# Side-chain replacements in a nanobody designed against UPF0102 protein EIZ39_02500

The target is UPF0102 protein EIZ39_02500 from Bacillota.

Target sequence: MSSVQRGRYGEDTAVRFLQDRDYLILDRNVRLLRYEVDVVAQKDNTIIFIEIKARTNEGFGKGVEYVTVAKQKKLIRTACLYLKQHSLEHYLIRFDVISITLDSTNGTAKKIEHYINAFEVG

Starting nanobody (VHH), numbered sequentially along its chain: DVQLVESGGGLVNPGGSLRLSCAASGRTFSKKLMGWFRQAPGKEREFVVAIRPMGVKLDAVSLEGRFTISRDNAKNTVYLQINSLRPEDTAVYYCASMREINLSKYDKPSAYNYWGQGTLVTVSS

Folding the sequences together gives this model.
Amino acid sequence: MSSVQRGRYGEDTAVRFLQDRDYLILDRNVRLLRYEVDVVAQKDNTIIFIEIKARTNEGFGKGVEYVTVAKQKKLIRTACLYLKQHSLEHYLIRFDVISITLDSTNGTAKKIEHYINAFEVG
Amino acid sequence: DVQLVESGGGLVNPGGSLRLSCAASGRTFSKKLMGWFRQAPGKEREFVVAIRPMGVKLDAVSLEGRFTISRDNAKNTVYLQINSLRPEDTAVYYCASMREINLSKYDKPSAYNYWGQGTLVTVSS
Repeated sequence: MSSVQRGRYGEDTAVRFLQDRDYLILDRNVRLLRYEVDVVAQKDNTIIFIEIKARTNEGFGKGVEYVTVAKQKKLIRTACLYLKQHSLEHYLIRFDVISITLDSTNGTAKKIEHYINAFEVG
Repeated sequence: DVQLVESGGGLVNPGGSLRLSCAASGRTFSKKLMGWFRQAPGKEREFVVAIRPMGVKLDAVSLEGRFTISRDNAKNTVYLQINSLRPEDTAVYYCASMREINLSKYDKPSAYNYWGQGTLVTVSS
């Protein structure tokens, strides 16, 4: 499985995981200005901006999962623009990370971790 | 797997109004983004308006708000109210739906997976 196929599979896996948990997917791969959000979803009165990380397992730990401060600022700016463009300003917002560990031999998901509220907005 | 059937087209005088209906089959209508497109002879399909599952509409700017979309989830039906009709509004009007919502591409025909067969609106000169 190529790196492109792994990325697409990971994103599709994350979307299915969210849909099974009553999230409504609103968008994927949103590009605004020069920033990208992997998935935008809604649950109840909250719009959730989601970063998806799909990796093959090789004994990680340190640094995995966390979105850098620079990335957080980019995501917040992108989220604000998205909300304005789609008249969603009255909703609560949330930023999540979904980490998917893939089996390196067959490319299927071994583990899915959903980090709700991966960082705070001010 | 959604079937979409438009109705309500016909001949109208300039300045008149018309209401189109789109009956949808399928289990997940309430979760679908629904859109209306139109196609005049010899032209490409043009976005008219769309409505999100949350009920908020997404307009084509060039149509000056003369087109209003609404949905009735209990009847699996989407409506297009067309006001102040002009001869240039003459076209086949199509109802369309996305398999998966894509708000970034709501005005692109390529983002819609299911299409009705269309209903003709003719505005007399």

All structures and effects are computed rather than measured, with each effect drawn from a comparison of predicted interfaces.

## CDR3 beside target Q85, H86 and D27

The first variant makes the replacement Y106R in CDR3. The tyrosine has no assignable partners, because the starting nanobody cannot be placed reliably on the target. The result is a large predicted gain, and this variant becomes the best design so far. R106 forms hydrogen bonds with target H86 and the backbone of target Q85, both helical residues. Arginine's reach and hydrogen-bond donors probably help to settle the loop against this helix.

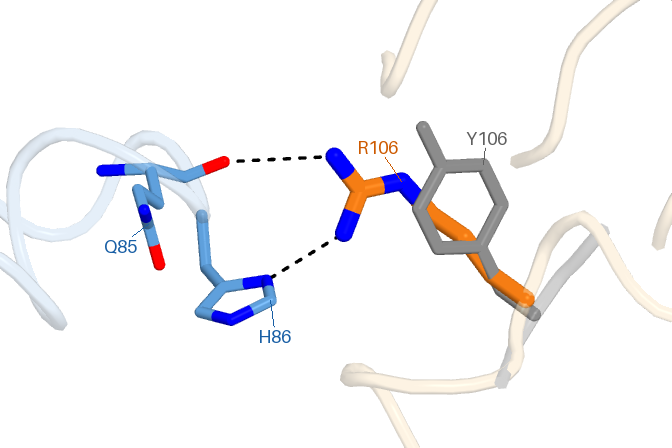
Y106R beside target Q85 and H86, with the old side chain in gray, the new one in orange and target residues in blue. In every panel, a dashed line is a polar contact in that particular model; the text counts only contacts that most of the models share.

R106H exchanges that arginine, with its bonds to target Q85 and H86, for histidine. The modelled interaction gets weaker, so arginine stays. H106 makes no lasting contact, and in CDR2, R52 loses its hydrogen bond to the backbone of target S87 while L58 leaves target H86. Histidine is probably too short to span the gap, with consequences for the neighbouring loop.

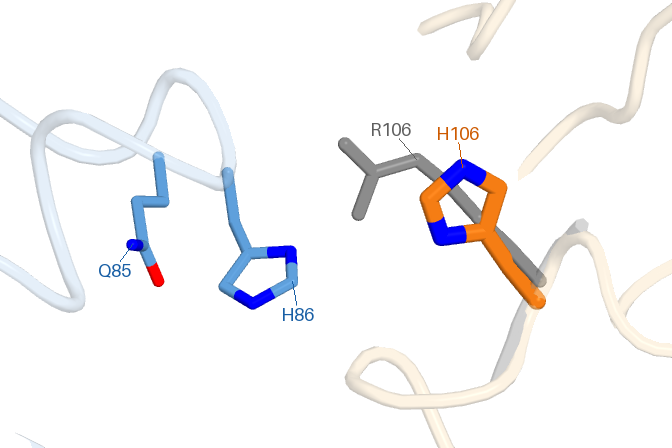
R106H near target Q85 and H86.

S104T adds a methyl group to a CDR3 serine that hydrogen-bonds to target D27 through both its backbone and its side chain. Predicted binding is essentially unchanged, and serine is retained. Threonine makes the same bonds, which suggests that the hydroxyl is the useful feature and the methyl is merely tolerated.

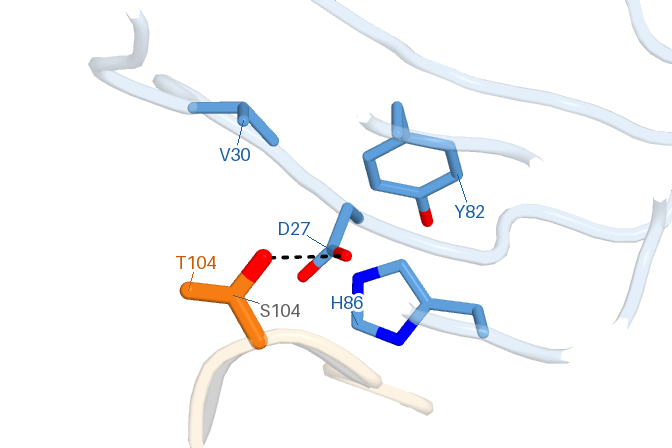
S104T with target D27, V30, Y82 and H86.

## CDR2 and the target loop around S87

R52S/R106F alters both loops. In CDR2, R52 bonds to the backbone of target S87 and rests against target L88, while R106 in CDR3 bonds to target Q85 and H86. The pair is predicted to diminish binding sharply and is not kept. The nanobody no longer has a dependable placement. Serine lacks arginine's reach and the phenylalanine ring cannot donate hydrogen bonds, so either replacement could contribute.

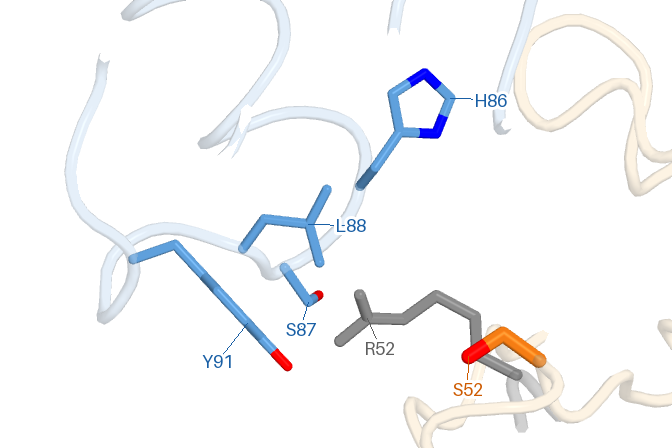
R52S with target H86, S87, L88 and Y91.

K57H changes a CDR2 lysine that only grazes target S87. The modelled interaction stays about as strong, and lysine remains. H57 has no consistent partner, although binder R52 gains a hydrogen bond to the backbone of target H86. Position 57 appears to lie at the margin of the interface, where neither side chain contributes much.

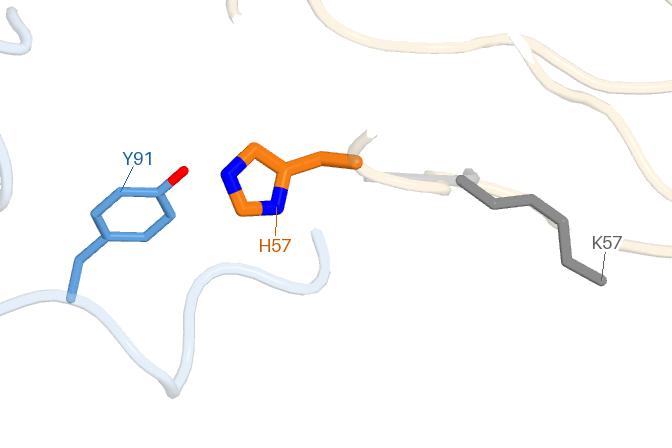
K57H near target Y91, with the old binder laid onto the new pose.

## CDR3 along the target strand at L26 and D27

L103W/R106N replaces two CDR3 residues. L103 hydrogen-bonds through its backbone to target D27 and to the backbone of target L26, and lies against target L26 and H86. R106 holds its bonds to target Q85 and H86. A large predicted loss follows, and both replacements are dropped. No reliable complex emerges. Tryptophan may be too bulky for the space between strand and helix, and asparagine, like histidine, may be too short at 106, but the effects cannot be separated.

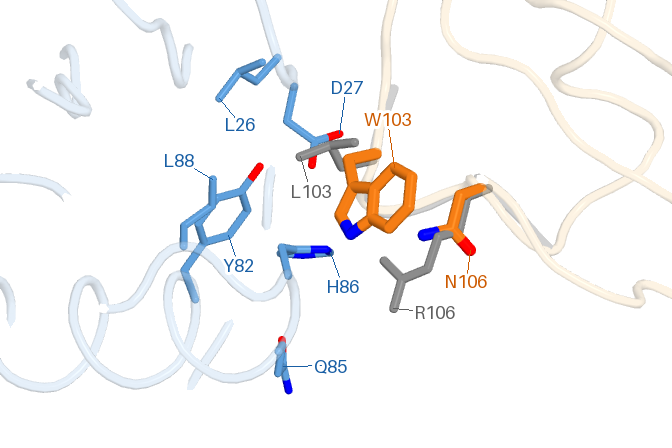
L103W/R106N laid onto the earlier design's pose, with target L26, D27, Q85 and H86.

N102Y/L103K changes the same leucine along with its neighbour N102, which only brushes target L26 and D27. The modelled interaction gets much weaker, leaving the best design so far as it was. The variant's position on the target is too uncertain to assign contacts. Placing a charged lysine against the hydrophobic target L26 is a plausible cost, although the larger ring at 102 could also disturb the loop.

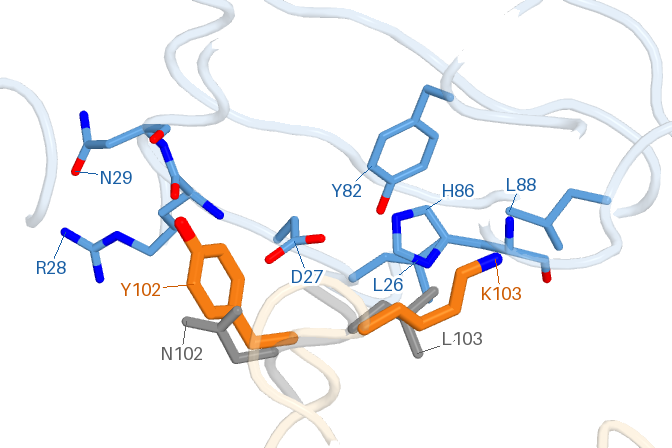
N102Y/L103K laid onto the earlier design's pose, with target L26, D27, R28 and H86.

## CDR2 and CDR3 across the target surface from Y91 to H86

M54I puts a branched side chain in place of a CDR2 methionine that lightly contacts target Y91. This is predicted to diminish binding, and methionine is kept. I54 makes only a glancing contact, now with target Q42. Such faint contacts do not explain the loss, though methionine's length and flexibility may suit this surface better.

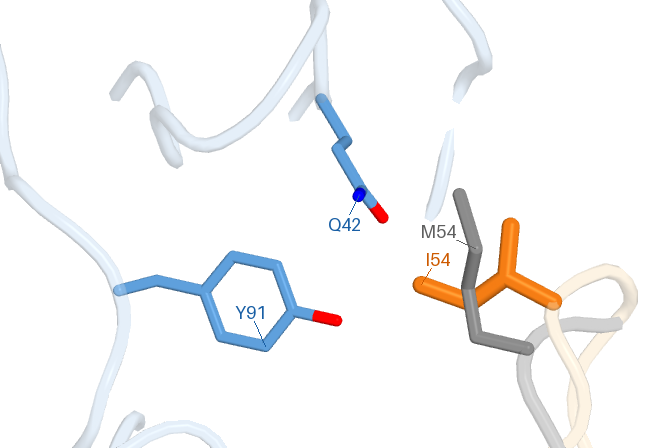
M54I with target Q42 and Y91.

I101M/L103V makes two hydrophobic replacements in CDR3. I101 lies against target L24 and L26, while L103 sits on target L26 and H86 and bonds to the strand through its backbone. The outcome is a predicted loss, and the pair is set aside. Both new residues keep the partners of the old ones, so the contacts offer no clear explanation. The shorter valine may fill its space less well, but methionine could share the responsibility.

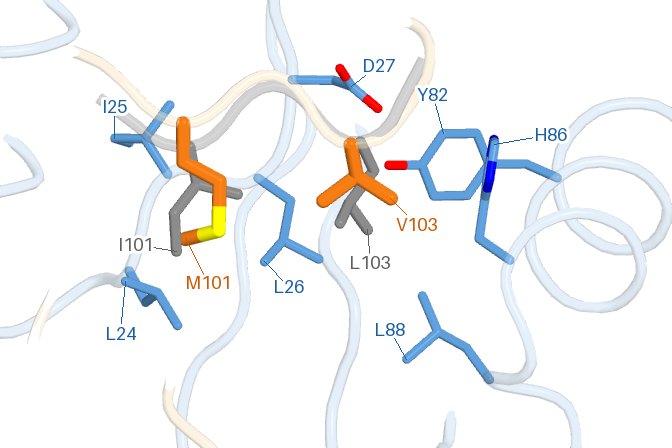
I101M/L103V with target L24, L26, D27 and H86.

L58Y/I101M combines the same replacement of I101, over target L24 and L26, with one at L58, the CDR2 leucine that leans on target H86. The modelled interaction gets stronger, and both replacements join Y106R in the best design so far. Y58 still lies against target H86 and adds a hydrogen bond to its backbone, while M101 keeps isoleucine's partners. Binder R52 leaves target S87 and L88 to bond with target Q42. Tyrosine's combination of ring and hydroxyl is a plausible source of the gain, although no variant tests it alone.

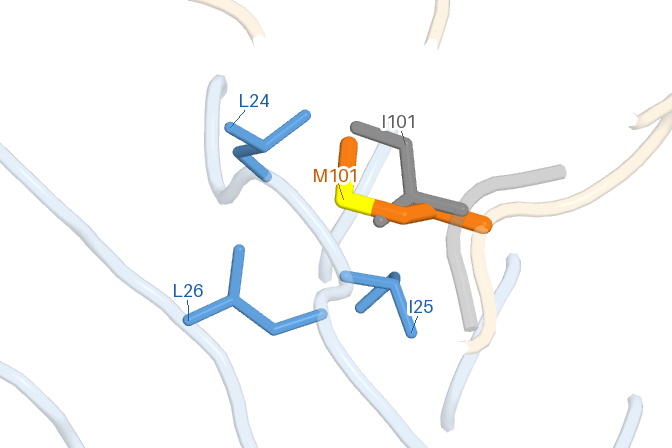
I101M with target L24, I25 and L26.

R52Q/M101I removes the arginine now bonded to target Q42 and returns position 101, still over target L24 and L26, to isoleucine. Together they are predicted to boost binding, and both are carried forward. Q52 only skims target L26 and L88, and I101 covers the same leucines as before. Binder M54, however, now settles against target L24, L26 and Y91. A smaller, uncharged residue at 52 may let CDR2 approach this largely hydrophobic surface. The credit cannot be divided between the replacements, but methionine at 101 is evidently dispensable.

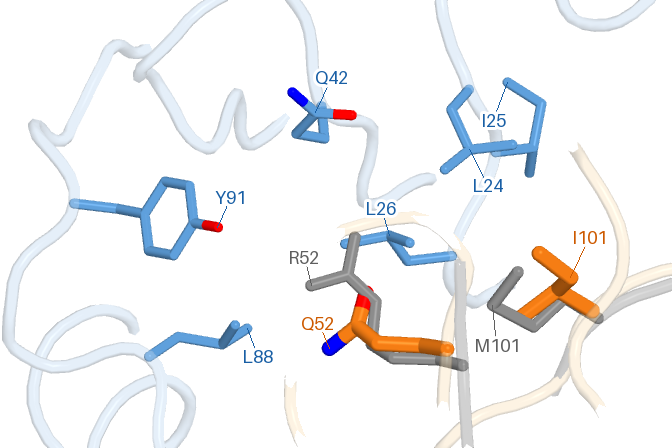
R52Q/M101I with target L24, L26, Q42, L88 and Y91.

## CDR3 opposite target D27

L103N/S104G replaces the leucine that rests on target L26 and H86 and the serine that bonds to target D27. The predicted loss is large, and neither replacement is retained. The nanobody cannot be positioned with any certainty. Asparagine puts a polar group in a hydrophobic contact, while glycine removes the hydroxyl and makes the backbone more flexible. Either could loosen the pairing with the target strand.

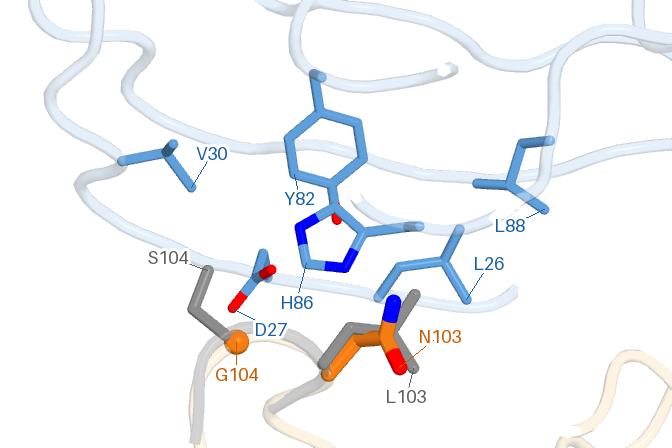
L103N/S104G laid onto the earlier design's pose, with target L26, D27 and H86.

N102V/S104D changes the same serine together with N102, which makes only marginal contact with target L26 and D27. Binding is predicted to diminish greatly, so the best design so far stands. There is no trustworthy pose from which to read new contacts. Aspartate at 104 would face target D27, making charge repulsion a likely cause, although valine at 102 may also alter the shape of the loop.

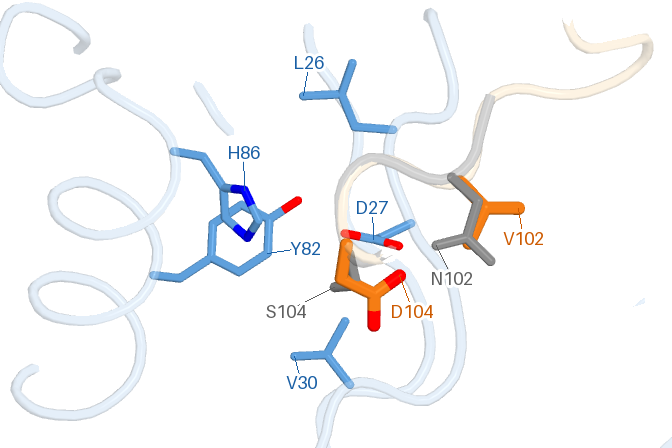
N102V/S104D laid onto the earlier design's pose, with target L26, D27, V30 and Y82.

## The two loops around target L26 and H86

Q52L replaces the CDR2 glutamine that skims target L26 and L88 with a nonpolar residue of similar size. It brings a predicted gain and enters the best design so far. L52 packs against target L26, although binder M54 gives up its contact with target L24. Because this replacement is made alone, the gain belongs to it. The likely reason is that leucine matches the hydrophobic surface better than a polar amide does.

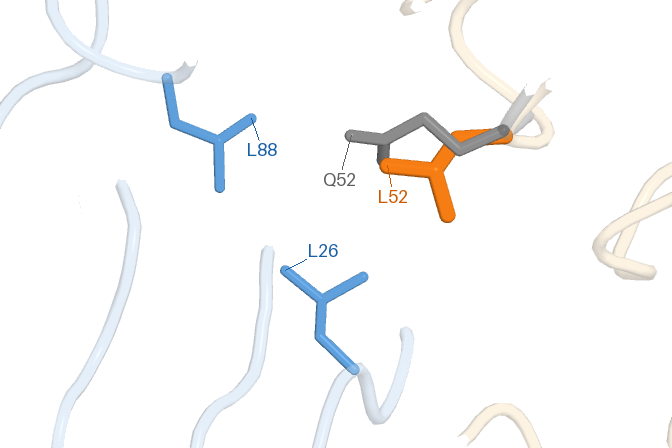
Q52L with target L26 and L88.

L103F/R106E returns to CDR3. At this stage L103 keeps its backbone bonds to target L26 and D27 and lies against target H86, while R106 bonds to target H86. The modelled interaction gets far weaker, and the pair is discarded. F103 preserves the backbone bonds and contacts both target L26 and H86. E106, however, finds no stable partner, and binder Y58 loses both its hydrogen bond and its packing at target H86. This pattern points to glutamate failing to take arginine's place at the helix, though the bulkier phenylalanine might also displace Y58.

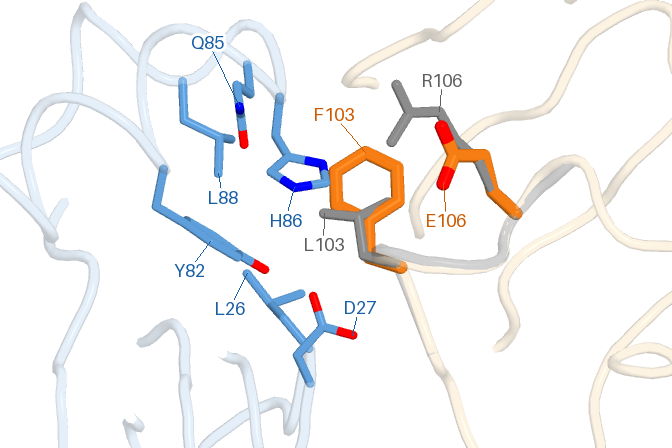
L103F/R106E with target L26, D27, Q85 and H86.

## The interface as a whole

The best design overall is R52L/L58Y/Y106R relative to the starting nanobody. It shows a large predicted gain over the start, and its interface is modelled with confidence.

Final sequence: DVQLVESGGGLVNPGGSLRLSCAASGRTFSKKLMGWFRQAPGKEREFVVAILPMGVKYDAVSLEGRFTISRDNAKNTVYLQINSLRPEDTAVYYCASMREINLSKRDKPSAYNYWGQGTLVTVSS

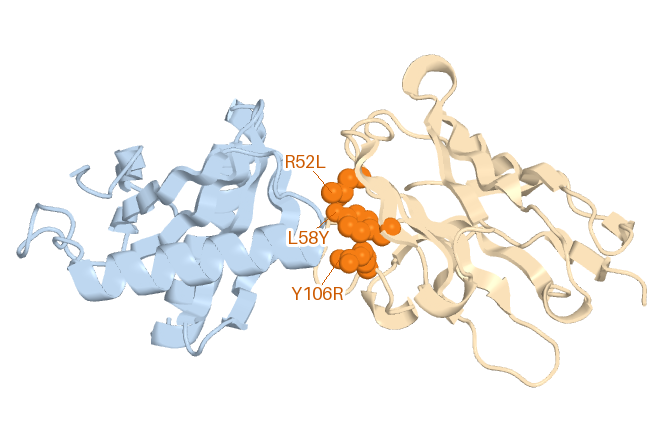
The whole final complex, with the target in pale blue, the binder in pale orange and the side chains that differ from the start as orange spheres.

The predictions favor a binder that engages both the target strand from L24 to R28 and the helix at H86. Along the strand, binder I101 covers target L24 and L26, and binder L103 supplies backbone hydrogen bonds to target L26 and D27 while resting on target H86. Medium-sized hydrophobic side chains suit both positions. Position 104 is well served by a small hydroxyl residue facing target D27, either serine or threonine. Binder E100 forms a salt bridge with target R28, though no variant tests its importance. At the helix, arginine is the best of the residues tried at 106, and tyrosine at 58 offers both packing and a hydrogen bond to target H86.

The rest of the favored CDR2 surface is nonpolar. Leucine at 52 lies on target L26, and methionine at 54 reaches target Q42 and Y91. The untested binder residues P53 and V56 cover target L24 and L88, respectively, while position 57 accepts lysine or histidine.

The predictions argue directly against tyrosine or histidine at 106 and isoleucine at 54. With less certainty, because the evidence comes from paired replacements, they also discourage phenylalanine, asparagine or glutamate at 106, glycine or aspartate at 104, and smaller, aromatic, polar or charged substitutes for the leucine at 103.